Interviewer: The binder covers a mostly helical face of the J domain of an HscB co-chaperone homolog from Colwellia psychrerythraea.

The target is NYFQLFNIEVSFDVDLQQLSSSYQTLQKTVHPDKFAHASEQEQRIAVQKSAQINDAYQTLKNPLQRAEYILVQ

The starting nanobody is EVQLVESGGGQVETGGSLRLSCQASGSTFSSIDMAWFRQRPGKEREFVATIWSPGDFTTYGSSVKGRFTISRDNAKSTVYLQMNSLKPEDTAVYYCYAFLGSSDSWGQGTQVTVSS

Here is the predicted structure of the unmutated complex.
């Protein structure tokens, strides 16, 4: 789930600074430029993972979307 | 499903500039994540730049950082790539790429040729 992705506890209240720090750390690990000498497929996968991390972040950053996520699991 | 159409390619001299556009069509895409790749002659496609929804997160390949700028206009469902200080090694077909959930989409590509 999105909370596990960012290594934080499931809660309706989220420390946005902690969330942002976790987001930045994760994006560094999958940054497409780290795969610049890899195959197109590997670069594309890195782009896909980066986008998925962003979607999770935008969901948990927004209180309404976060609540909706928690309630539907 | 999203359809992507690139435009703005052409021929330009070394040091010149071009602006590429990628227009997305389909259902609501004010929040799609988009990237540019390019294919140089004889090479695989390679990453150029990303812009994530809602538009405040961007990344660049090291060979283009500082020279290229990616931006978006969510009302027009369009992503732009401003290419400055162009070099002959930037000659390539530039592809727009979108990722939605578990599927991805490519545009048809637009040719950029940088002459010396």
């Amino acid at each position: 789930n999105y909370f596990q992705l960012f290594n934080i506890e499931v809660s309706f209240d989220v420390d946005l600074q902690q969330l942002s720090s976790s987001y930045q750390t994760l994006q560094k690990t999958v940054h497409p430029d780290k795969f610049a000498h890899a195959s197109e497929q590997e670069q594309r996968i890195a782009v896909q993972k980066s986008a998925q991390i962003n979607d999770a972040y935008q969901t948990l950053k927004n209180p309404l979307q976060r609540a909706e996520y928690i309630l539907v699991q | 499903e999203v359809q992507l159409v690139e435009s703005g390619g052409g021929q330009v001299e070394t040091g010149g500039s071009l602006r590429l556009s990628c227009q997305a069509s389909g259902s609501t895409f004010s929040s799609i994540d988009m990237a540019w790749f390019r294919q140089r002659p004889g090479k695989e496609r390679e990453f150029v730049a990303t812009i994530w929804s809602p538009g405040d997160f961007t990344t660049y390949g090291s060979s283009v950082k500082g020279r290229f700028t990616i931006s978006r206009d969510n009302a027009k469902s369009t992503v732009y790539l401003q290419m400055n200080s162009l070099k002959p090694e930037d000659t390539a077909v530039y592809y727009c790429y979108a990722f939605l959930g578990s599927s991805d989409s490519w545009g048809q590509g637009t040719q950029v040729t940088v002459s010396s």

What does that surface offer?

Designer: A small hydrophobic patch, Val47 and Ala51, flanked by Glu40, Arg44 and Gln48 on one side and Ser50, Asn54 and Asp55 on the other. Tyr23, Gln27 and a nearby loop form another edge. Every structure and binding change here is a computational prediction, not an observation. Nanobody numbering is sequential, and each variant is built on the template, the best design so far.

Interviewer: Is F57Y with F99L predicted to improve binding, or is it a liability?

Designer: It improves predicted binding and becomes the template. In CDR3, Leu99 trades phenylalanine's contact with target Gln52 for Val47 while keeping Gln48, so a branched aliphatic chain may suit the hydrophobic patch. In CDR2, Tyr57 keeps target Gln27 but loses Tyr23 in this model. Neither mutation can be credited alone.

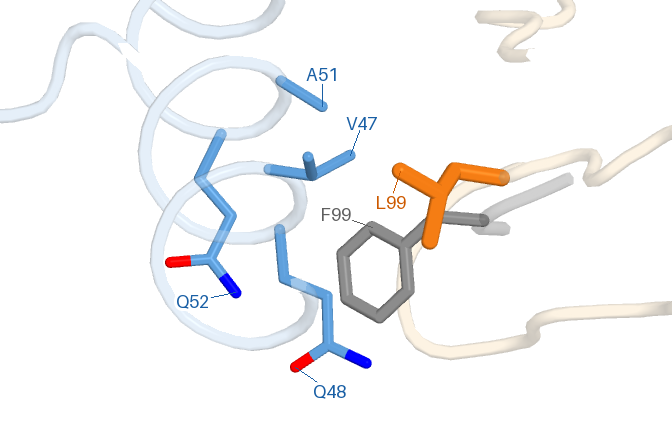
F99L near target Val47, Gln48 and Gln52, with the old side chain gray, the new one orange and target residues blue. These views use one predicted model apiece and draw its polar contacts as dashes; the text follows the consensus of the predictions, so the two can differ.

Interviewer: Sort D33H, W52K and S53N into a predicted bin: stronger, weaker or unchanged.

Designer: Much weaker. In CDR2, Trp52 spans target Val47, Ser50, Ala51 and Asn54; lysine keeps the polar partners but abandons the hydrophobic pair. That probably outweighs the new hydrogen bond from CDR1's His33 to target Asp55. Asn53 retains the backbone bond to target Asn54.

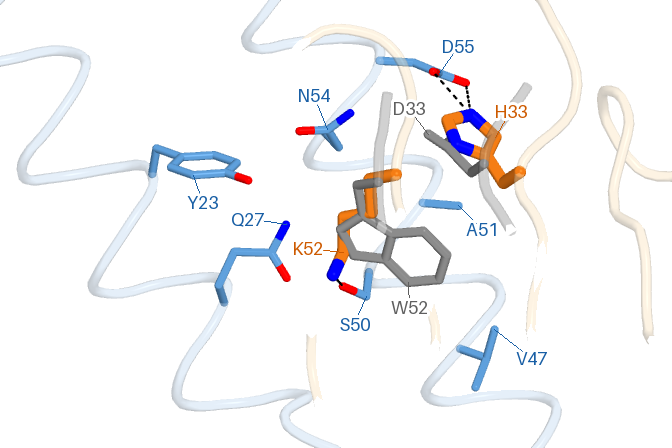
W52K and D33H near target Val47, Ser50, Ala51 and Asp55.

Interviewer: Were the binder to carry S31K, S53I and D104E, how would it fare?

Designer: Likely better than the template, so all three carry forward. CDR3's Asp104 only grazes target Gln48 in the template, whereas the longer glutamate hydrogen-bonds to it and forms a salt bridge with target Arg44. That reach is a plausible cause, though not isolated. Ile53 keeps its backbone bond, and neither serine nor lysine at 31 engages the target steadily.

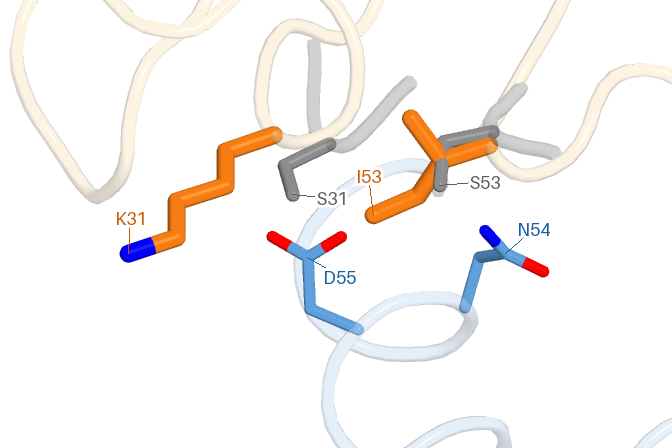
S53I and S31K near target Asn54 and Asp55.

Interviewer: Is predicted binding preserved with P54G, Y57F and L99F?

Designer: No, it's greatly reduced. Gly54 nearly loses proline's contact with target Gln58 and may loosen CDR2. Phe57 only skims the surface where tyrosine now meets target Tyr23 and Gln27, and Phe99 gives up target Val47 for Gln52.

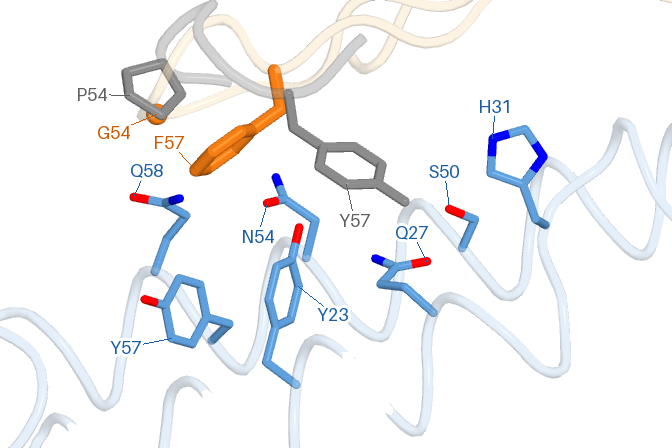
Y57F and P54G near target Tyr23, Gln27 and Gln58.

Interviewer: Should D33N with T50S be considered a gain-of-binding variant?

Designer: Yes, it gains predicted binding and is the new template. Binder Asp33 sits close to target Asp55, like charge against like. Asparagine keeps the shape and the contact with target Ala51, but replaces that likely repulsion with a hydrogen bond. Ser50 in CDR2 loses threonine's contact with target Val47, so position 33 seems the likelier source of the gain.

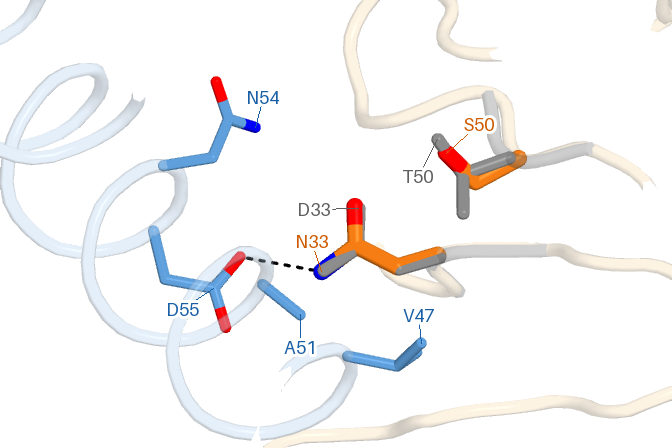
D33N and T50S near target Val47, Ala51 and Asp55.

Interviewer: Do N33A and Y97G help binding, or are they a liability?

Designer: A serious liability, by prediction. Ala33 cannot hydrogen-bond to target Asp55, and Gly97 removes the CDR3 tyrosine that rests against target Val47 and bonds to Gln48. Binder Trp52 also loses its hold on target Val47 and its bond to Ser50, and a new salt bridge from binder Lys31 to Asp55 does not compensate.

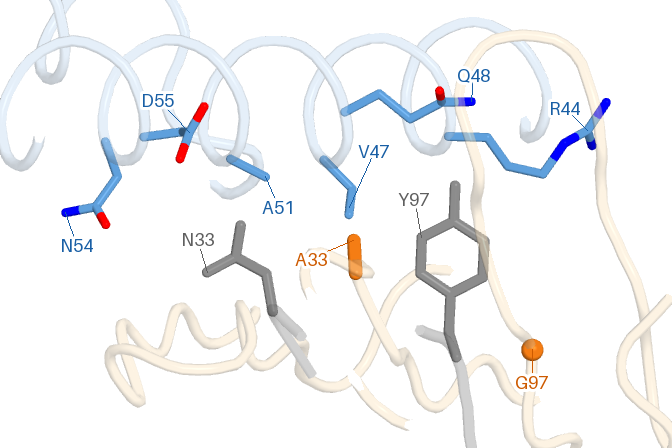
N33A and Y97G near target Val47, Gln48 and Asp55.

Interviewer: Which bin takes Y57A with Y97I: stronger, weaker or unchanged?

Designer: Weaker, in the model. Neither replacement makes steady contact. Ala57 seems too short for target Tyr23 and Gln27, while Ile97 lacks both the ring that meets target Val47 and the hydroxyl suited to Gln48. Binder Leu99 shifts from Val47 to Ala51.

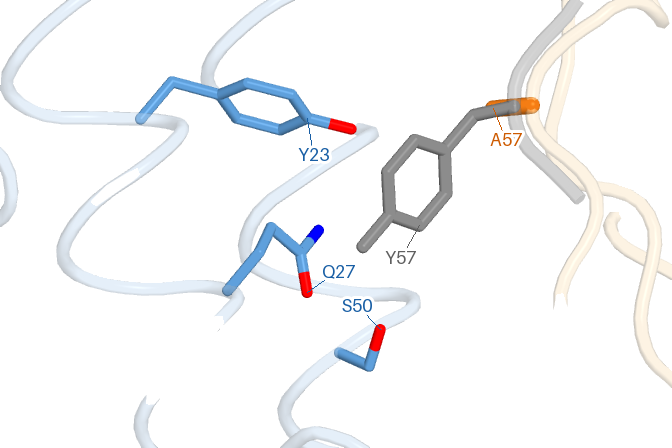
Y57A near target Tyr23, Gln27 and Ser50.

Interviewer: How would a binder with L99I, G101D and E104R compare with the template?

Designer: Likely far worse. The model cannot place it reliably, so there are no new contacts to read. Charge is a reasonable suspect: Arg104 replaces the partner of target Arg44 with another positive group, and Asp101 puts an acid where glycine brushes target Asp55. Ile99 also reshapes a contact with target Val47 and Gln48.

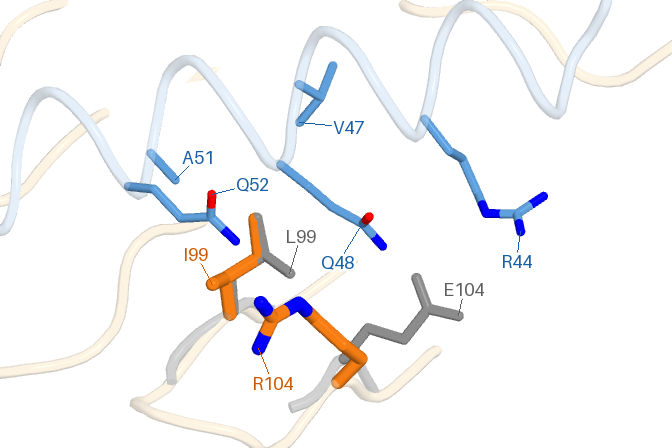
E104R and L99I laid onto the template's pose, near target Arg44, Val47 and Gln48.

Interviewer: Does the W52F and Y57P variant preserve binding?

Designer: No, predicted binding falls sharply. Phe52 covers the same target residues as tryptophan but has no ring NH, and the hydrogen bond to target Ser50 disappears. Pro57 leaves target Tyr23 and Gln27, only grazes Asn54, and may distort the backbone. Either could be responsible.

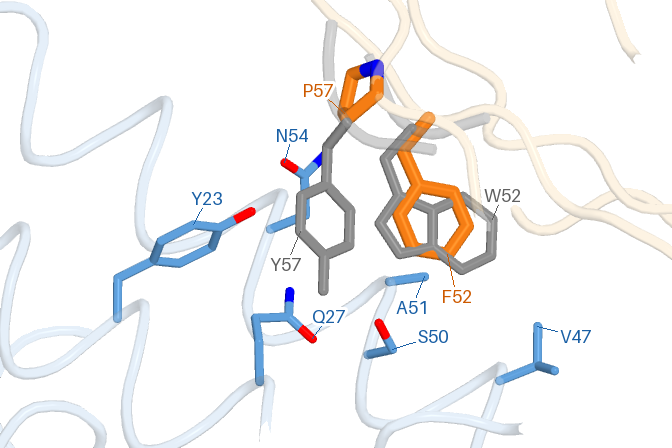
W52F and Y57P near target Tyr23, Gln27, Ser50 and Asn54.

Interviewer: Does N33D with L99V count as a gain of binding?

Designer: No, it's a large predicted loss. Asp33 gives up the hydrogen bond and again brings negative charge beside target Asp55. The shorter Val99 touches target Ala51 instead of Val47 and Gln48, suggesting that leucine's length matters as well as its hydrophobicity.

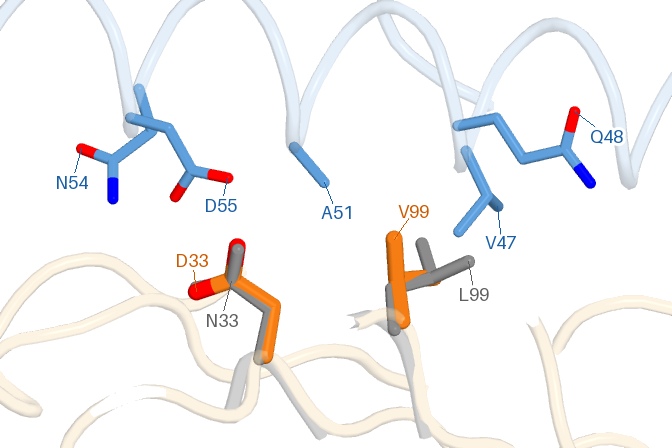
N33D and L99V near target Val47, Gln48, Ala51 and Asp55.

Interviewer: Is G101H with E104N an improvement or a liability?

Designer: A major predicted liability, with no dependable binding arrangement. Neutral Asn104 cannot replace glutamate's salt bridge to target Arg44, and His101 adds bulk where glycine lies near target Asp55, possibly disturbing CDR3. Both explanations are inferences from the template.

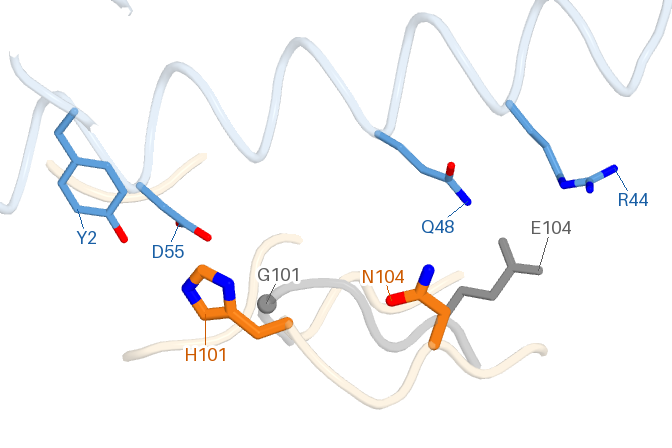
E104N and G101H laid onto the template's pose, near target Arg44, Gln48 and Asp55.

Interviewer: Sort W52S, P54H and Y97W: stronger binder, weaker binder or no change?

Designer: A much weaker binder is predicted. Trp97 lies against target Arg44, Val47 and Gln48, but without tyrosine's hydrogen bond. Ser52 keeps almost none of tryptophan's broad footprint, and His54 scarcely reaches target Gln58. Binder Asn33 and Ile53 lose their hydrogen bonds too, suggesting the disruption spreads.

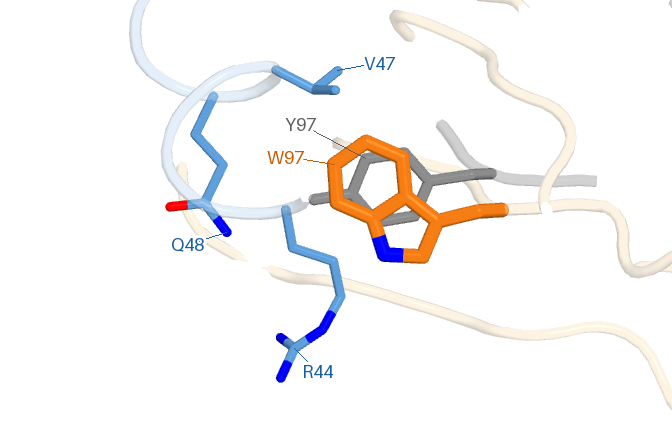
Y97W near target Arg44, Val47 and Gln48.

Interviewer: Were the binder to carry Y57H and G101P, how would it do?

Designer: Likely far worse than the template, and its position on the target is uncertain. Histidine offers a smaller ring for target Tyr23 and Gln27, while proline restricts a CDR3 backbone that may need glycine's freedom. There are no reliable contacts to test either idea.

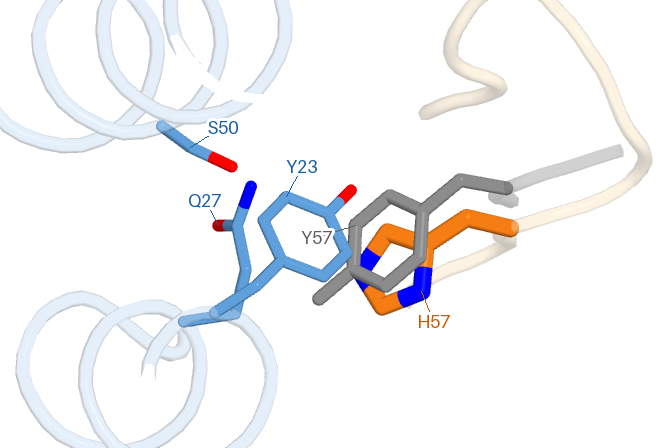
Y57H near target Tyr23, Gln27 and Ser50.

Interviewer: Is binding preserved with N33T and I53A?

Designer: No, it's expected to drop steeply. Thr33, though polar, misses target Asp55 and only brushes Ala51, so asparagine's reach may matter. Ala53 keeps the backbone bond to target Asn54. Elsewhere, binder Trp52 loses its bond to target Ser50, and binder Tyr97 comes off Val47.

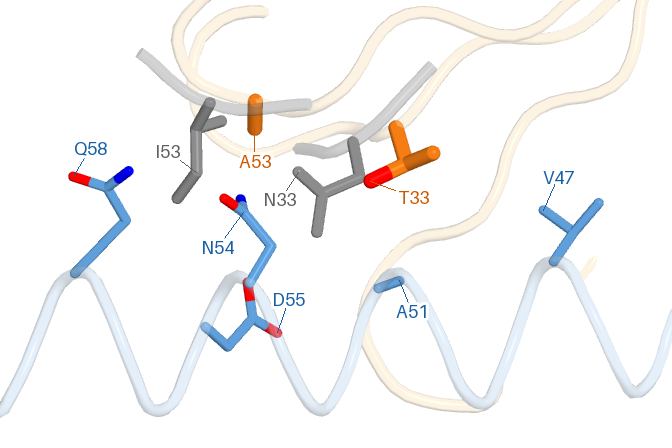
N33T and I53A near target Ala51, Asn54 and Asp55.

Interviewer: Should W52N with Y97I be called a gain-of-binding variant?

Designer: No, it loses heavily in predicted binding, and no trustworthy complex emerges. Both mutations remove aromatic rings that cover target Val47 and hydrogen-bond nearby. The earlier variant containing Ile97 suffers less, which hints at Trp52's importance, although the accompanying mutations differ.

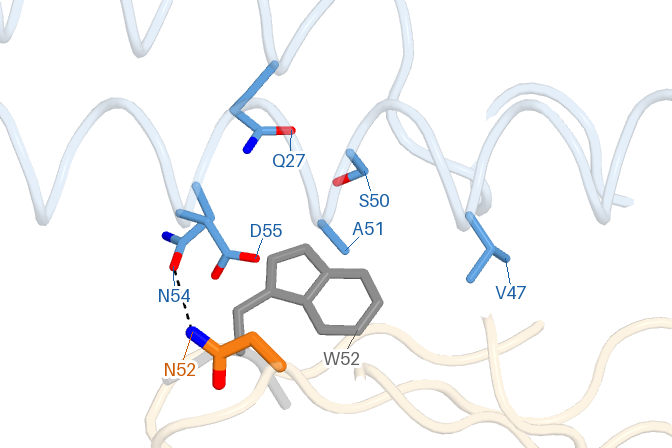
W52N near target Val47, Ser50, Ala51 and Asn54.

Interviewer: Does P54T with G101H improve binding or harm it?

Designer: It harms predicted binding badly. Thr54 still meets target Gln58, but binder Ile53 loses its backbone bond to Asn54 and binder Tyr57 leaves Tyr23. Proline may therefore help shape CDR2. His101 finds no lasting partner to replace glycine's faint contact with target Asp55.

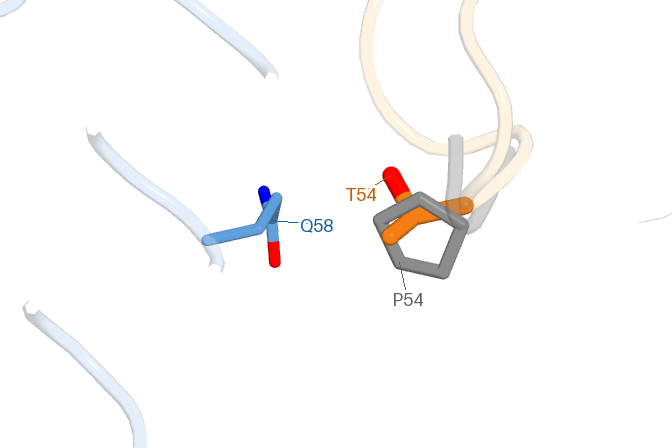
P54T beside target Gln58.

Interviewer: Where do I53G and T59L belong: stronger, weaker or unchanged?

Designer: Much weaker, by prediction, and the contacts don't explain it. Gly53 keeps the backbone bond to target Asn54, while Leu59 in CDR2 retains threonine's contact with target Pro32 and adds His31. Extra loop flexibility from glycine is only a guess.

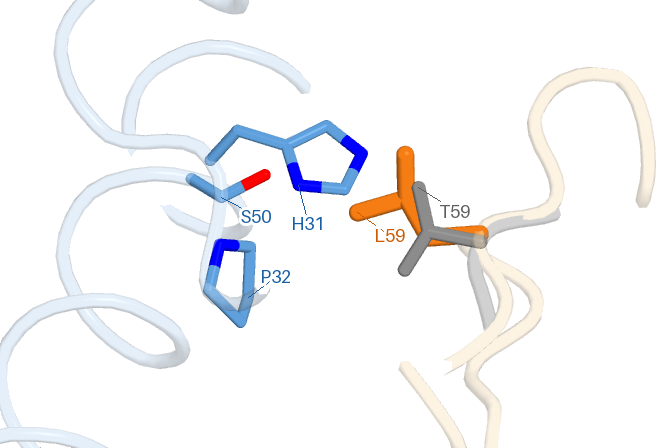
T59L near target His31 and Pro32.

Interviewer: With N33D and E104D, how would the binder fare against the template?

Designer: Likely worse. Asp33 again puts like charge beside target Asp55. Asp104 keeps the hydrogen bond to target Gln48 but loses the salt bridge to Arg44. Aspartate does form that bridge in the starting design, so glutamate appears to make it more dependable.

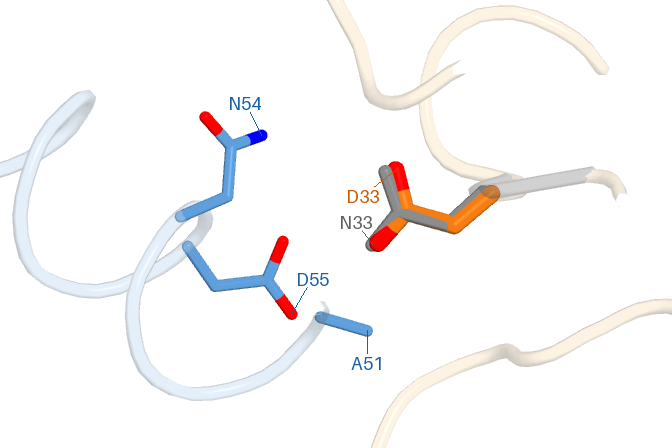
N33D near target Ala51, Asn54 and Asp55.

Interviewer: Which design comes out best overall?

Designer: The one carrying S31K, D33N, T50S, S53I, F57Y, F99L and D104E. It is predicted to bind far better than the start, with a confidently modelled interface.

Its sequence is EVQLVESGGGQVETGGSLRLSCQASGSTFSKINMAWFRQRPGKEREFVASIWIPGDYTTYGSSVKGRFTISRDNAKSTVYLQMNSLKPEDTAVYYCYALLGSSESWGQGTQVTVSS

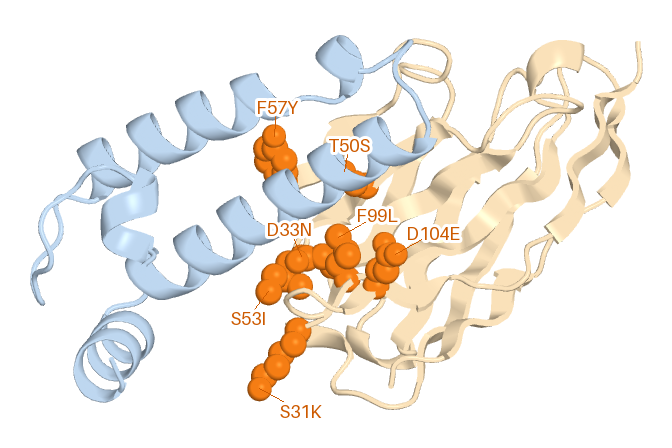
The final complex, with the target pale blue, the binder pale orange and side chains that differ from the start as orange spheres.

Interviewer: What does this target want from a binder?

Designer: The predictions favor hydrophobic cover over target Val47, with hydrogen bonds around it. Binder Trp52 provides both, bonding to target Ser50, as does binder Tyr97, bonding to Gln48, with Leu99 alongside. They favor neutral Asn33 facing target Asp55, Glu104 reaching target Arg44, and Tyr57 against target Tyr23 and Gln27. The binder's framework contributes too, though it goes untested: Phe37 and Phe47 meet target Val47, and Arg45 pairs with target Glu40.

They disfavor acids near target Asp55, losing the negative charge opposite Arg44, shrinking the binder's aromatic residues, and replacing its Pro54 or Gly101, which may maintain loop shape. Since every variant combines mutations, these preferences rest on recurring patterns rather than isolated effects.